# Side-chain replacements in an antibody Fv modelled against an acyl carrier protein

The target is an acyl carrier protein from *Pseudoalteromonas*, or possibly one domain of it.

Target sequence: MSVDRGNLTMLFVDTLKINDADLNKSFSESGGNSVLAMKFILRAKKESGLEIPMEWLFNNKPISQLIDDIHDLSL

Starting Fv, numbered sequentially along each chain: VH: EVQLVESGGGLVQPGRSLTLSCGASGFTLSDYVMHWVRQAPGKGLEWVSGISRSSGKTGYADSVKGRFIISRDNAKNSLYLHMRSLTAEDTALYYCAKQRRSRSLYGLALDYWGQGTLVTVSS VL: QSVLTQPPSVSAAPGQKVAISCSGSTSNIGVYSVSWYQQFPGTAPKLLLYDTNKRPSGIPDRFSGSKSGTSATLGITGLQTGDEAVYFCSTVGYGFYAVLFGGGTKLTVL

Folding the sequences together gives this model.
Amino acid sequence: MSVDRGNLTMLFVDTLKINDADLNKSFSESGGNSVLAMKFILRAKKESGLEIPMEWLFNNKPISQLIDDIHDLSL
Amino acid sequence: EVQLVESGGGLVQPGRSLTLSCGASGFTLSDYVMHWVRQAPGKGLEWVSGISRSSGKTGYADSVKGRFIISRDNAKNSLYLHMRSLTAEDTALYYCAKQRRSRSLYGLALDYWGQGTLVTVSS
Amino acid sequence: QSVLTQPPSVSAAPGQKVAISCSGSTSNIGVYSVSWYQQFPGTAPKLLLYDTNKRPSGIPDRFSGSKSGTSATLGITGLQTGDEAVYFCSTVGYGFYAVLFGGGTKLTVL
């Protein structure tokens, strides 16, 4: 999986089981917990080679901002 | 060959403005996170500012927020630092540096640096 | 004061080894990897190590790195007079695109 915003969005949506793309909420506000964070991180590594620190998912930033930050730094 | 060449440094009086330039060759500058790092004479390295590769998001050290603006011109493959309200504490050699690309967000490395351009702020 | 703490200087004889420490916190080195830069007088810094222990092309294996807890170490074996330089540690800083640097360690080979 290439590292683009669409693929990152799908990864968050699939992990959190959210159907609308309301990405203005944080990972925690969207029902994310440590187990889901680990699942997300492992999938990102397996599917695209991304290594994402777990603390990024718990920094209270909107998911849309996390997607931008990951994309801007990972390529 | 990757090269970064800074220019625009000089002697300026306190309160004045100055614009630094960094010309890049051997790579497309807008594909990378780019940084300005400065070093006061006889002192260590101080990160000044960074700019994202795609969205144009910027970051600044607290010591320069509100006074300095980082920007780039993709057509010229060049990075800029616009400095206003300069003080003696801004006297330093200013380096342009390229961030290494990585799929690991656990690390950050500046793999290419220019030679620096000297800014002296003195009355 | 630098957020990352390094000794101001270290010294050893040619052929010996040294370790240069870099002490941070749980929010920086405790999470993120460390880069090291070598700076000779009058020149720009050069990337020496990245991802804590990886060497760019051209850096000999007598330079090594590690981290444990909130501290990182640059190891240099087989010291040469040409290794006299200032060594800076660096890691991911707080904020958008921020970079932290240690205060630098001057290595004298004598």

Every structure and effect reported here is computed rather than measured.

## CDR-H2 and the light-chain loops

Heavy-chain Ser55→Tyr appears neutral for predicted binding. The serine's hydrogen bond to target Asp72 gives way to tyrosine packing against target Arg5 and Asp68. Heavy-chain Arg53 and Ser54 form new hydrogen bonds with Asp72 while some packing elsewhere is lost, so gains and losses may cancel. The starting design stands.

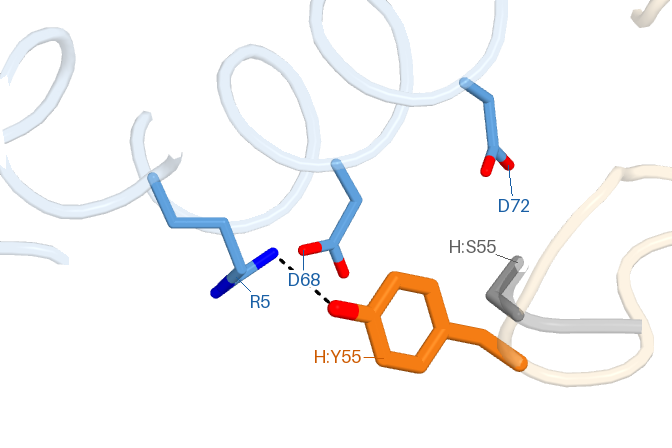
Heavy-chain Ser55→Tyr beside target Arg5, Asp68 and Asp72, with the old side chain gray, the new one orange and the target's residues blue. Each close-up shows one of several predicted models, with close polar atoms joined by dashes; the text goes by what most predictions agree on, which may be fewer bonds.

The mutant with heavy-chain Ser54→Asn + light-chain Val31→Phe + light-chain Tyr32→His is predicted to bind far more weakly than the starting design. Phe31 still rests on target Glu55, but Asn54 loses the hydrogen bond to target Asp72, and His32 lacks the tyrosine's bonds to target Glu55 and Trp56. Either loss could matter, and the replacements are not carried forward.

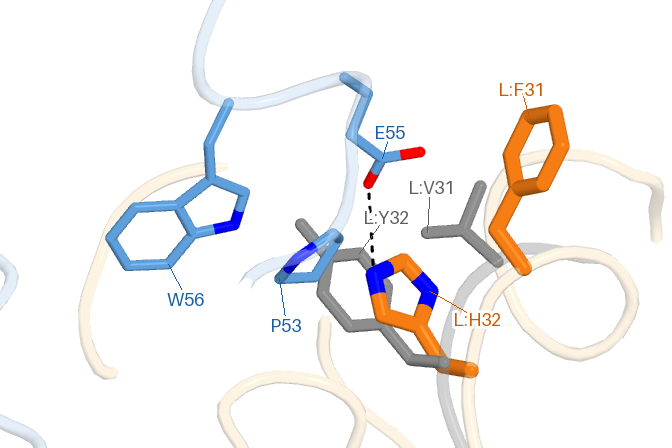
Light-chain Tyr32→His and Val31→Phe with target Pro53, Glu55 and Trp56.

Given heavy-chain Leu105→Val + light-chain Val31→Leu + light-chain Phe96→Tyr, predicted binding drops sharply, and no reliable complex emerges. Leu105, in CDR-H3, normally lies against target Pro53, Trp56, Ile70, Leu73 and Ser74. The shorter valine may underfill this largely hydrophobic site, although its effect cannot be separated from the other two changes.

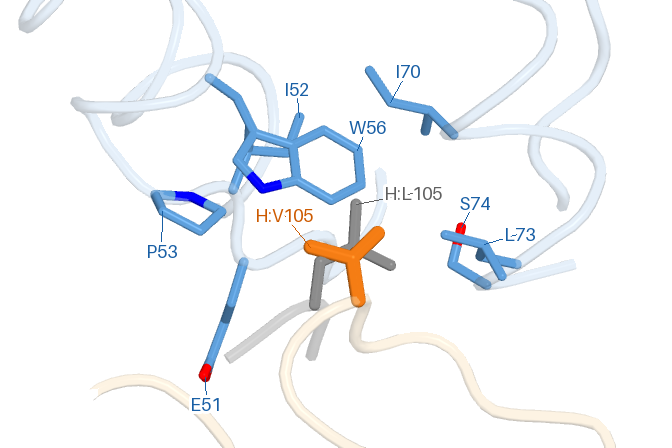
Heavy-chain Leu105→Val among target residues including Trp56, Ile70 and Leu73.

If light-chain Val31→Arg is introduced, the modelled result is impaired binding. Arginine keeps the valine's packing on target Glu55 and adds a salt bridge, so the contacts do not explain the decline. The charge pair may not repay the cost of desolvating and ordering a long side chain. Valine stays.

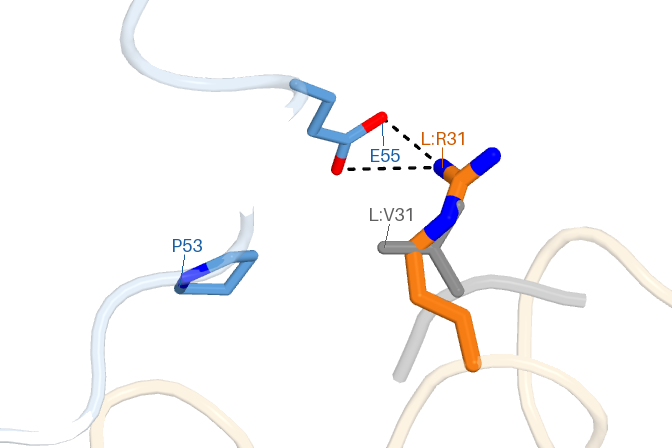
Light-chain Val31→Arg next to target Pro53 and Glu55.

Heavy-chain Arg53→Tyr appears to compromise predicted binding. Tyrosine preserves the hydrogen bond to the backbone of target His71 and the packing on Asp72, but trades contact with target Leu75 for contact with His71. Heavy-chain Leu105 also loses touch with target Pro53. Arginine, which is retained, may better suit the target's acidic C-terminal end through its reach and charge.

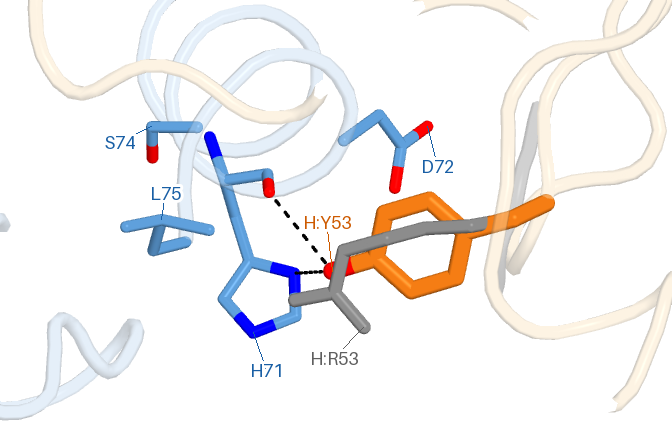
Heavy-chain Arg53→Tyr with target His71, Asp72, Ser74 and Leu75.

## CDR-H3 and the flanking contacts

With heavy-chain Tyr106→Asp + light-chain Tyr32→Phe + light-chain Tyr97→Ser, the Fv is a far weaker predicted binder than the starting design, and its placement becomes uncertain. Aspartate puts a negative charge where a ring lay on target Glu51, Ile52 and Pro53. Phe32 has no hydroxyl to offer target Glu55 and Trp56, and Ser97 offers little to target Leu73. Any of these could contribute, and none is kept.

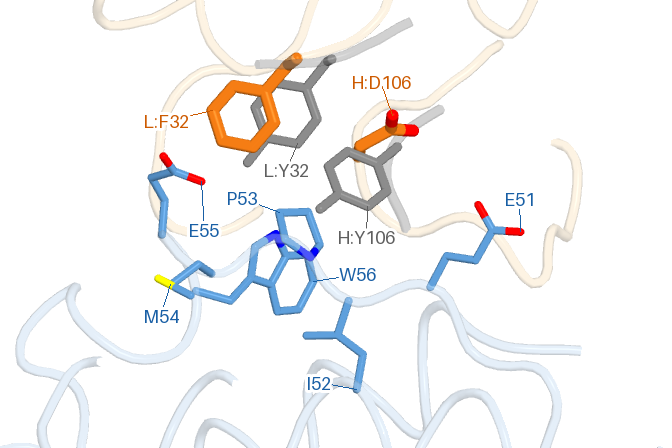
Heavy-chain Tyr106→Asp and light-chain Tyr32→Phe along the target stretch from Glu51 to Trp56.

Given heavy-chain Tyr106→Phe alone, predicted binding rises. Both rings pack on target Glu51, Ile52 and Pro53, so the contacts leave the gain unexplained. The hydroxyl makes no hydrogen bond to the target, and removing it may spare a polar group from partial burial. This mutant becomes the best design so far.

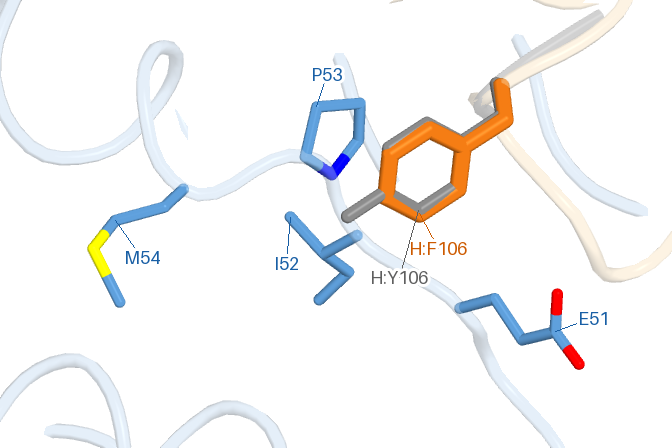
Heavy-chain Tyr106→Phe against target Glu51, Ile52, Pro53 and Met54.

If heavy-chain Arg101→Gln is introduced, the prediction is essentially no change. Glutamine still packs on target Leu75 but loses the hydrogen bond to its backbone. The main chain of heavy-chain Ser102 picks up a bond there, which may compensate. Arg101 is retained.

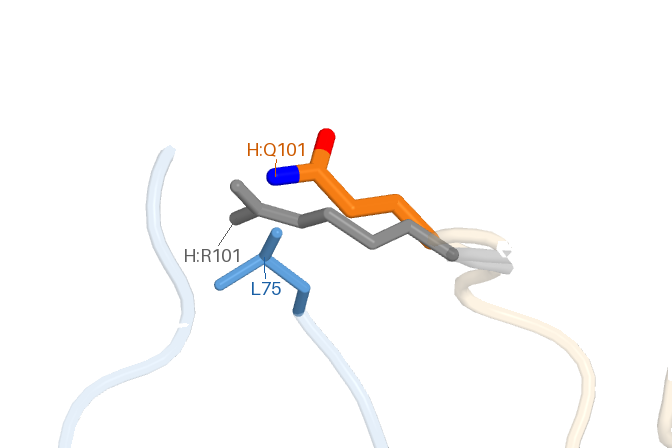
Heavy-chain Arg101→Gln beside target Leu75.

Heavy-chain Ser54→Tyr also appears neutral in the predictions. In the best design so far, the serine only grazes target Asp72, whereas tyrosine leans on target His71. The position evidently has room for a ring but gains little from one, and the replacement is not adopted.

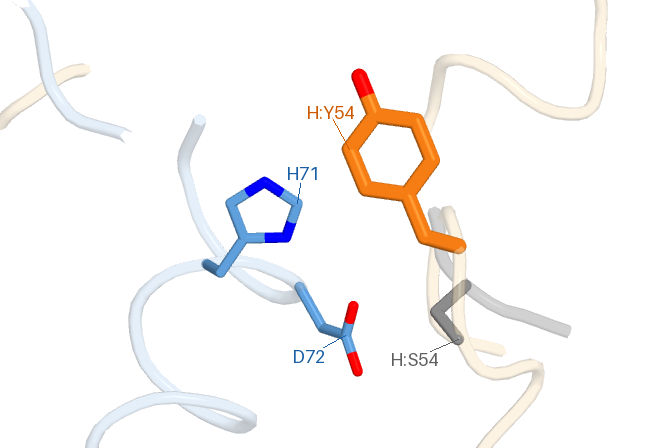
Heavy-chain Ser54→Tyr near target His71 and Asp72.

The mutant with heavy-chain Gly56→Leu + heavy-chain Lys57→Val + light-chain Phe96→Met is expected to bind more weakly than the best design so far. Leu56, like the glycine, makes no lasting contact, and Met96 reproduces the phenylalanine's packing on target Trp56, Asp69 and Leu73. The conspicuous loss is the salt bridge from Lys57 to Asp69, a likely but unisolated cause. The combination is set aside.

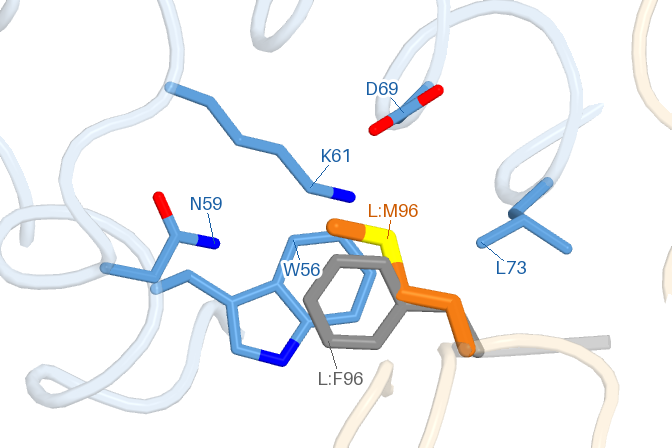
Light-chain Phe96→Met among target residues including Trp56, Asp69 and Leu73.

Given light-chain Tyr32→Val, predicted binding falls steeply, leaving no dependable model of the complex. The tyrosine packs on target Glu55 and hydrogen-bonds to both Glu55 and Trp56. Valine has neither the reach nor the polar group to do this, which suggests that Tyr32 helps anchor the light chain.

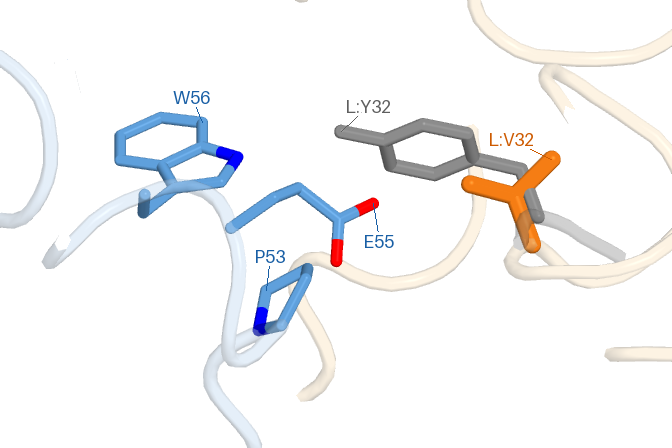
Light-chain Tyr32→Val facing target Pro53, Glu55 and Trp56.

If heavy-chain Ser54→Ala is introduced, computed binding is about unchanged. The serine's marginal contact with target Asp72 disappears. Since alanine and tyrosine are both tolerated, this side chain seems to contribute little in the present design, which keeps its serine.

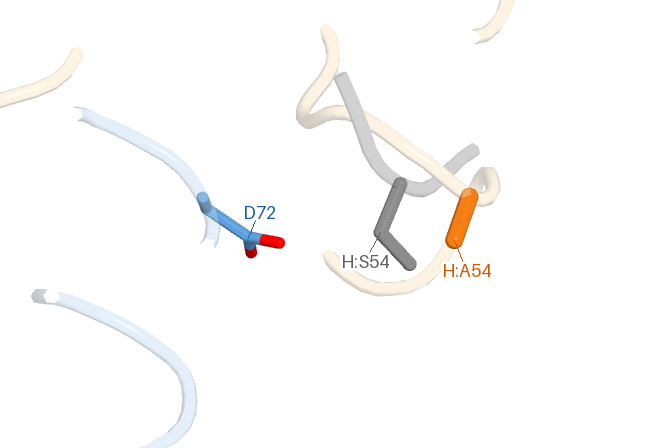
Heavy-chain Ser54→Ala near target Asp72.

Heavy-chain Ser104→Asn appears to boost predicted binding. Asparagine packs on target Glu51 but gives up the serine's hydrogen bond to it. Elsewhere, heavy-chain Arg53 and Arg103 gain packing on target Asp72 and Leu50, respectively, and light-chain Tyr97 bonds to Asp72, although heavy-chain Leu105 leaves target Pro53. The benefit may therefore come from a small resettling of the interface. This mutant is now the best design so far.

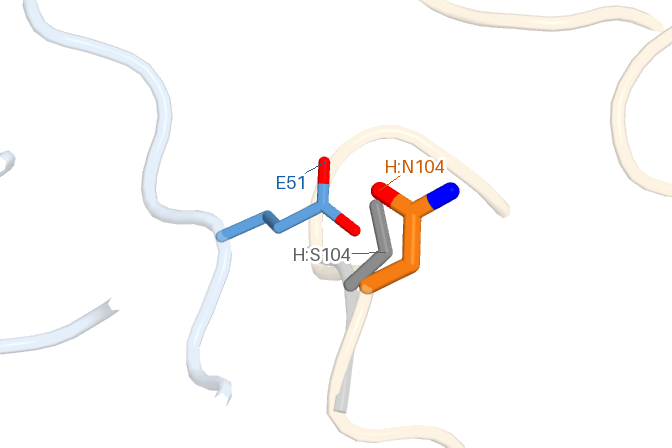
Heavy-chain Ser104→Asn beside target Glu51.

With light-chain Tyr32→Ala, the Fv is a far weaker predicted binder than that design and cannot be placed with confidence. A methyl group can replace neither the ring's packing on target Pro53 and Glu55 nor the hydrogen bonds to Glu55 and Trp56. As with valine, ring and hydroxyl go together, so their shares remain unresolved. Tyr32 stays.

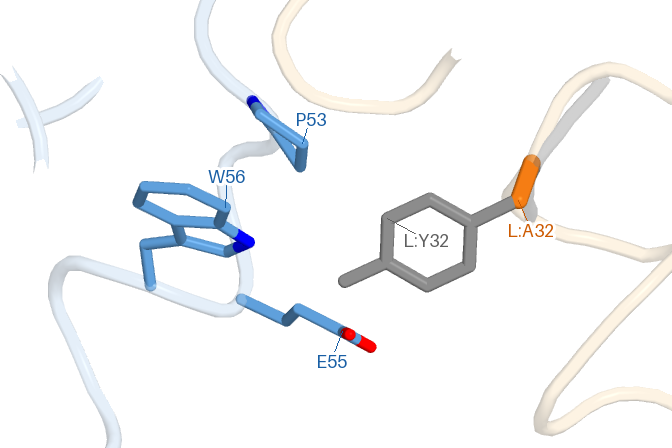
Light-chain Tyr32→Ala, laid onto the earlier design's pose, with target Pro53, Glu55 and Trp56.

## CDR-H2 and CDR-L3 at the target's C-terminal helix

Given heavy-chain Lys57→Thr + heavy-chain Leu105→Met + light-chain Phe96→Val, predicted binding drops. Met105 keeps the main-chain bond to target Glu51 and packs broadly, though no longer on target Ile70. Thr57 forfeits salt bridges to target Asp68 and Asp69, Val96 loses the packing on target Lys61 and Asp69, and heavy-chain Ser54 loses a hydrogen bond to target Asp72. These losses plausibly outweigh whatever methionine adds, and the mutant is discarded.

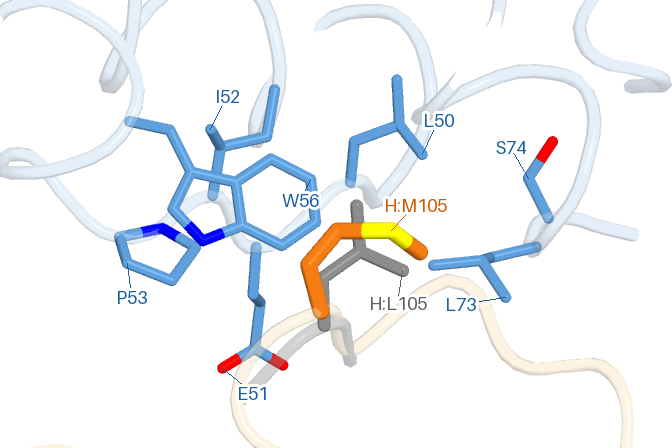
Heavy-chain Leu105→Met among target residues including Glu51, Ile52, Trp56 and Leu73.

If heavy-chain Gly56→Leu + light-chain Phe96→Met + light-chain Tyr97→Ile is introduced, the predicted result is improved binding. Leu56 just brushes target Asp72, and Met96 packs on target Trp56 instead of Lys61 and Asp69. Ile97 maintains contact with target Leu73 but lacks the tyrosine's bond to Asp72. Heavy-chain Ser52 and Arg53 now bond to Asp72, and heavy-chain Val33 meets Leu73 as Leu105 leaves it.

Flexible or compact hydrophobic side chains may let this helix seat better, but no single replacement can be credited. All three are carried into the new best design so far.

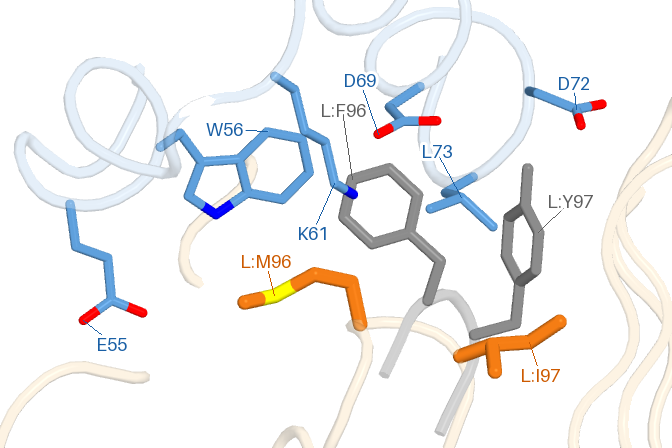
Light-chain Phe96→Met and Tyr97→Ile with target residues including Trp56, Asp69, Asp72 and Leu73.

Heavy-chain Lys57→Val + light-chain Thr52→Asn + light-chain Tyr94→Ala appears to compromise predicted binding severely. Neither light-chain position holds a steady contact before or after. Val57 loses the lysine's salt bridge to target Asp69 and its packing on target Leu73, while heavy-chain Arg53 loosens its hold on target Asp72. Position 57 is the natural suspect, and the mutant is not kept.

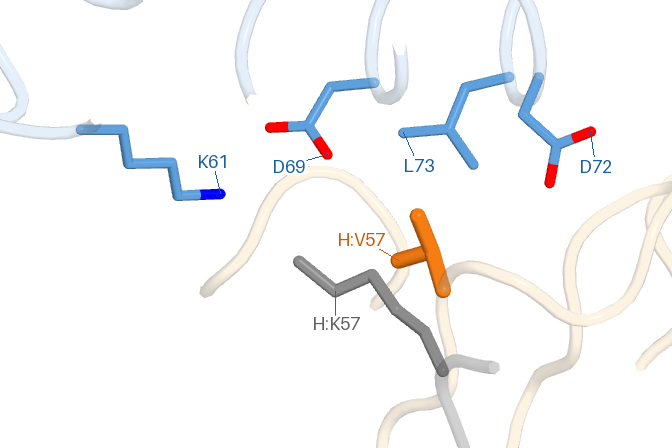
Heavy-chain Lys57→Val in the triple mutant, with target Lys61, Asp69, Asp72 and Leu73.

With heavy-chain Lys57→Val alone, the Fv is likewise a far weaker predicted binder than the best design so far, so this replacement suffices for a large loss. Valine scarcely reaches target Asp69, and heavy-chain Arg53 again loses contacts with target Asp72. Despite the like charge of target Lys61 nearby, the lysine seems valuable both for its salt bridge and for holding CDR-H2 against the helix. It is retained.

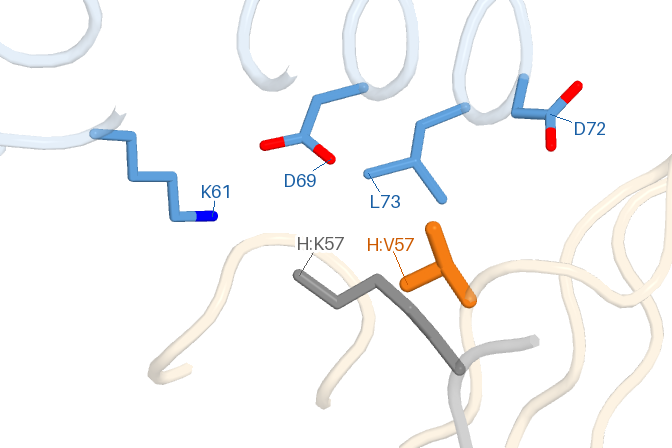
Heavy-chain Lys57→Val alone, with target Lys61, Asp69, Asp72 and Leu73.

## The interface as a whole

The best design overall carries heavy-chain Gly56→Leu + Ser104→Asn + Tyr106→Phe and light-chain Phe96→Met + Tyr97→Ile. It is predicted to bind far better than the starting design, with a confidently modelled interface.

Final Fv: VH: EVQLVESGGGLVQPGRSLTLSCGASGFTLSDYVMHWVRQAPGKGLEWVSGISRSSLKTGYADSVKGRFIISRDNAKNSLYLHMRSLTAEDTALYYCAKQRRSRNLFGLALDYWGQGTLVTVSS VL: QSVLTQPPSVSAAPGQKVAISCSGSTSNIGVYSVSWYQQFPGTAPKLLLYDTNKRPSGIPDRFSGSKSGTSATLGITGLQTGDEAVYFCSTVGYGMIAVLFGGGTKLTVL

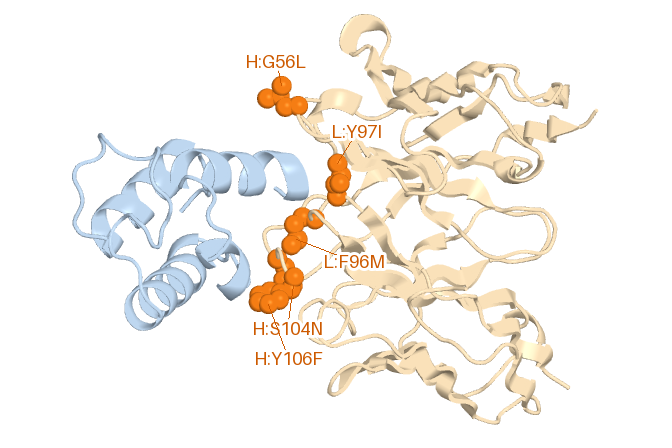
The final complex, with the target pale blue, the binder pale orange and the side chains that differ from the start as orange spheres.

The predictions favor a binder that covers the target's hydrophobic patch and secures its polar edges. At the center, heavy-chain Leu105 lies on target Leu50, Ile52, Trp56 and Ile70, and its main chain pairs with that of target Glu51, as does the main chain of heavy-chain Arg103. Alongside, phenylalanine is preferred to tyrosine at heavy-chain 106, and asparagine to serine at 104. Light-chain Met96 and Ile97 supply nonpolar contacts to target Trp56 and Leu73, though their benefit is seen only together with heavy-chain Leu56.

At one edge, the predictions favor light-chain Tyr32, with a ring for target Pro53 and a hydroxyl for Glu55 and Trp56. At the other, they favor long, positive side chains: heavy-chain Lys57 at target Asp69, and heavy-chain Arg53 along target His71, Asp72 and Leu75. Heavy-chain 54, 55 and 101 tolerate the single replacements tried.

The changes to avoid are small aliphatic residues at light-chain 32, valine at heavy-chain 57, tyrosine at heavy-chain 53 and arginine at light-chain 31. The last of these shows that an added salt bridge need not improve predicted binding.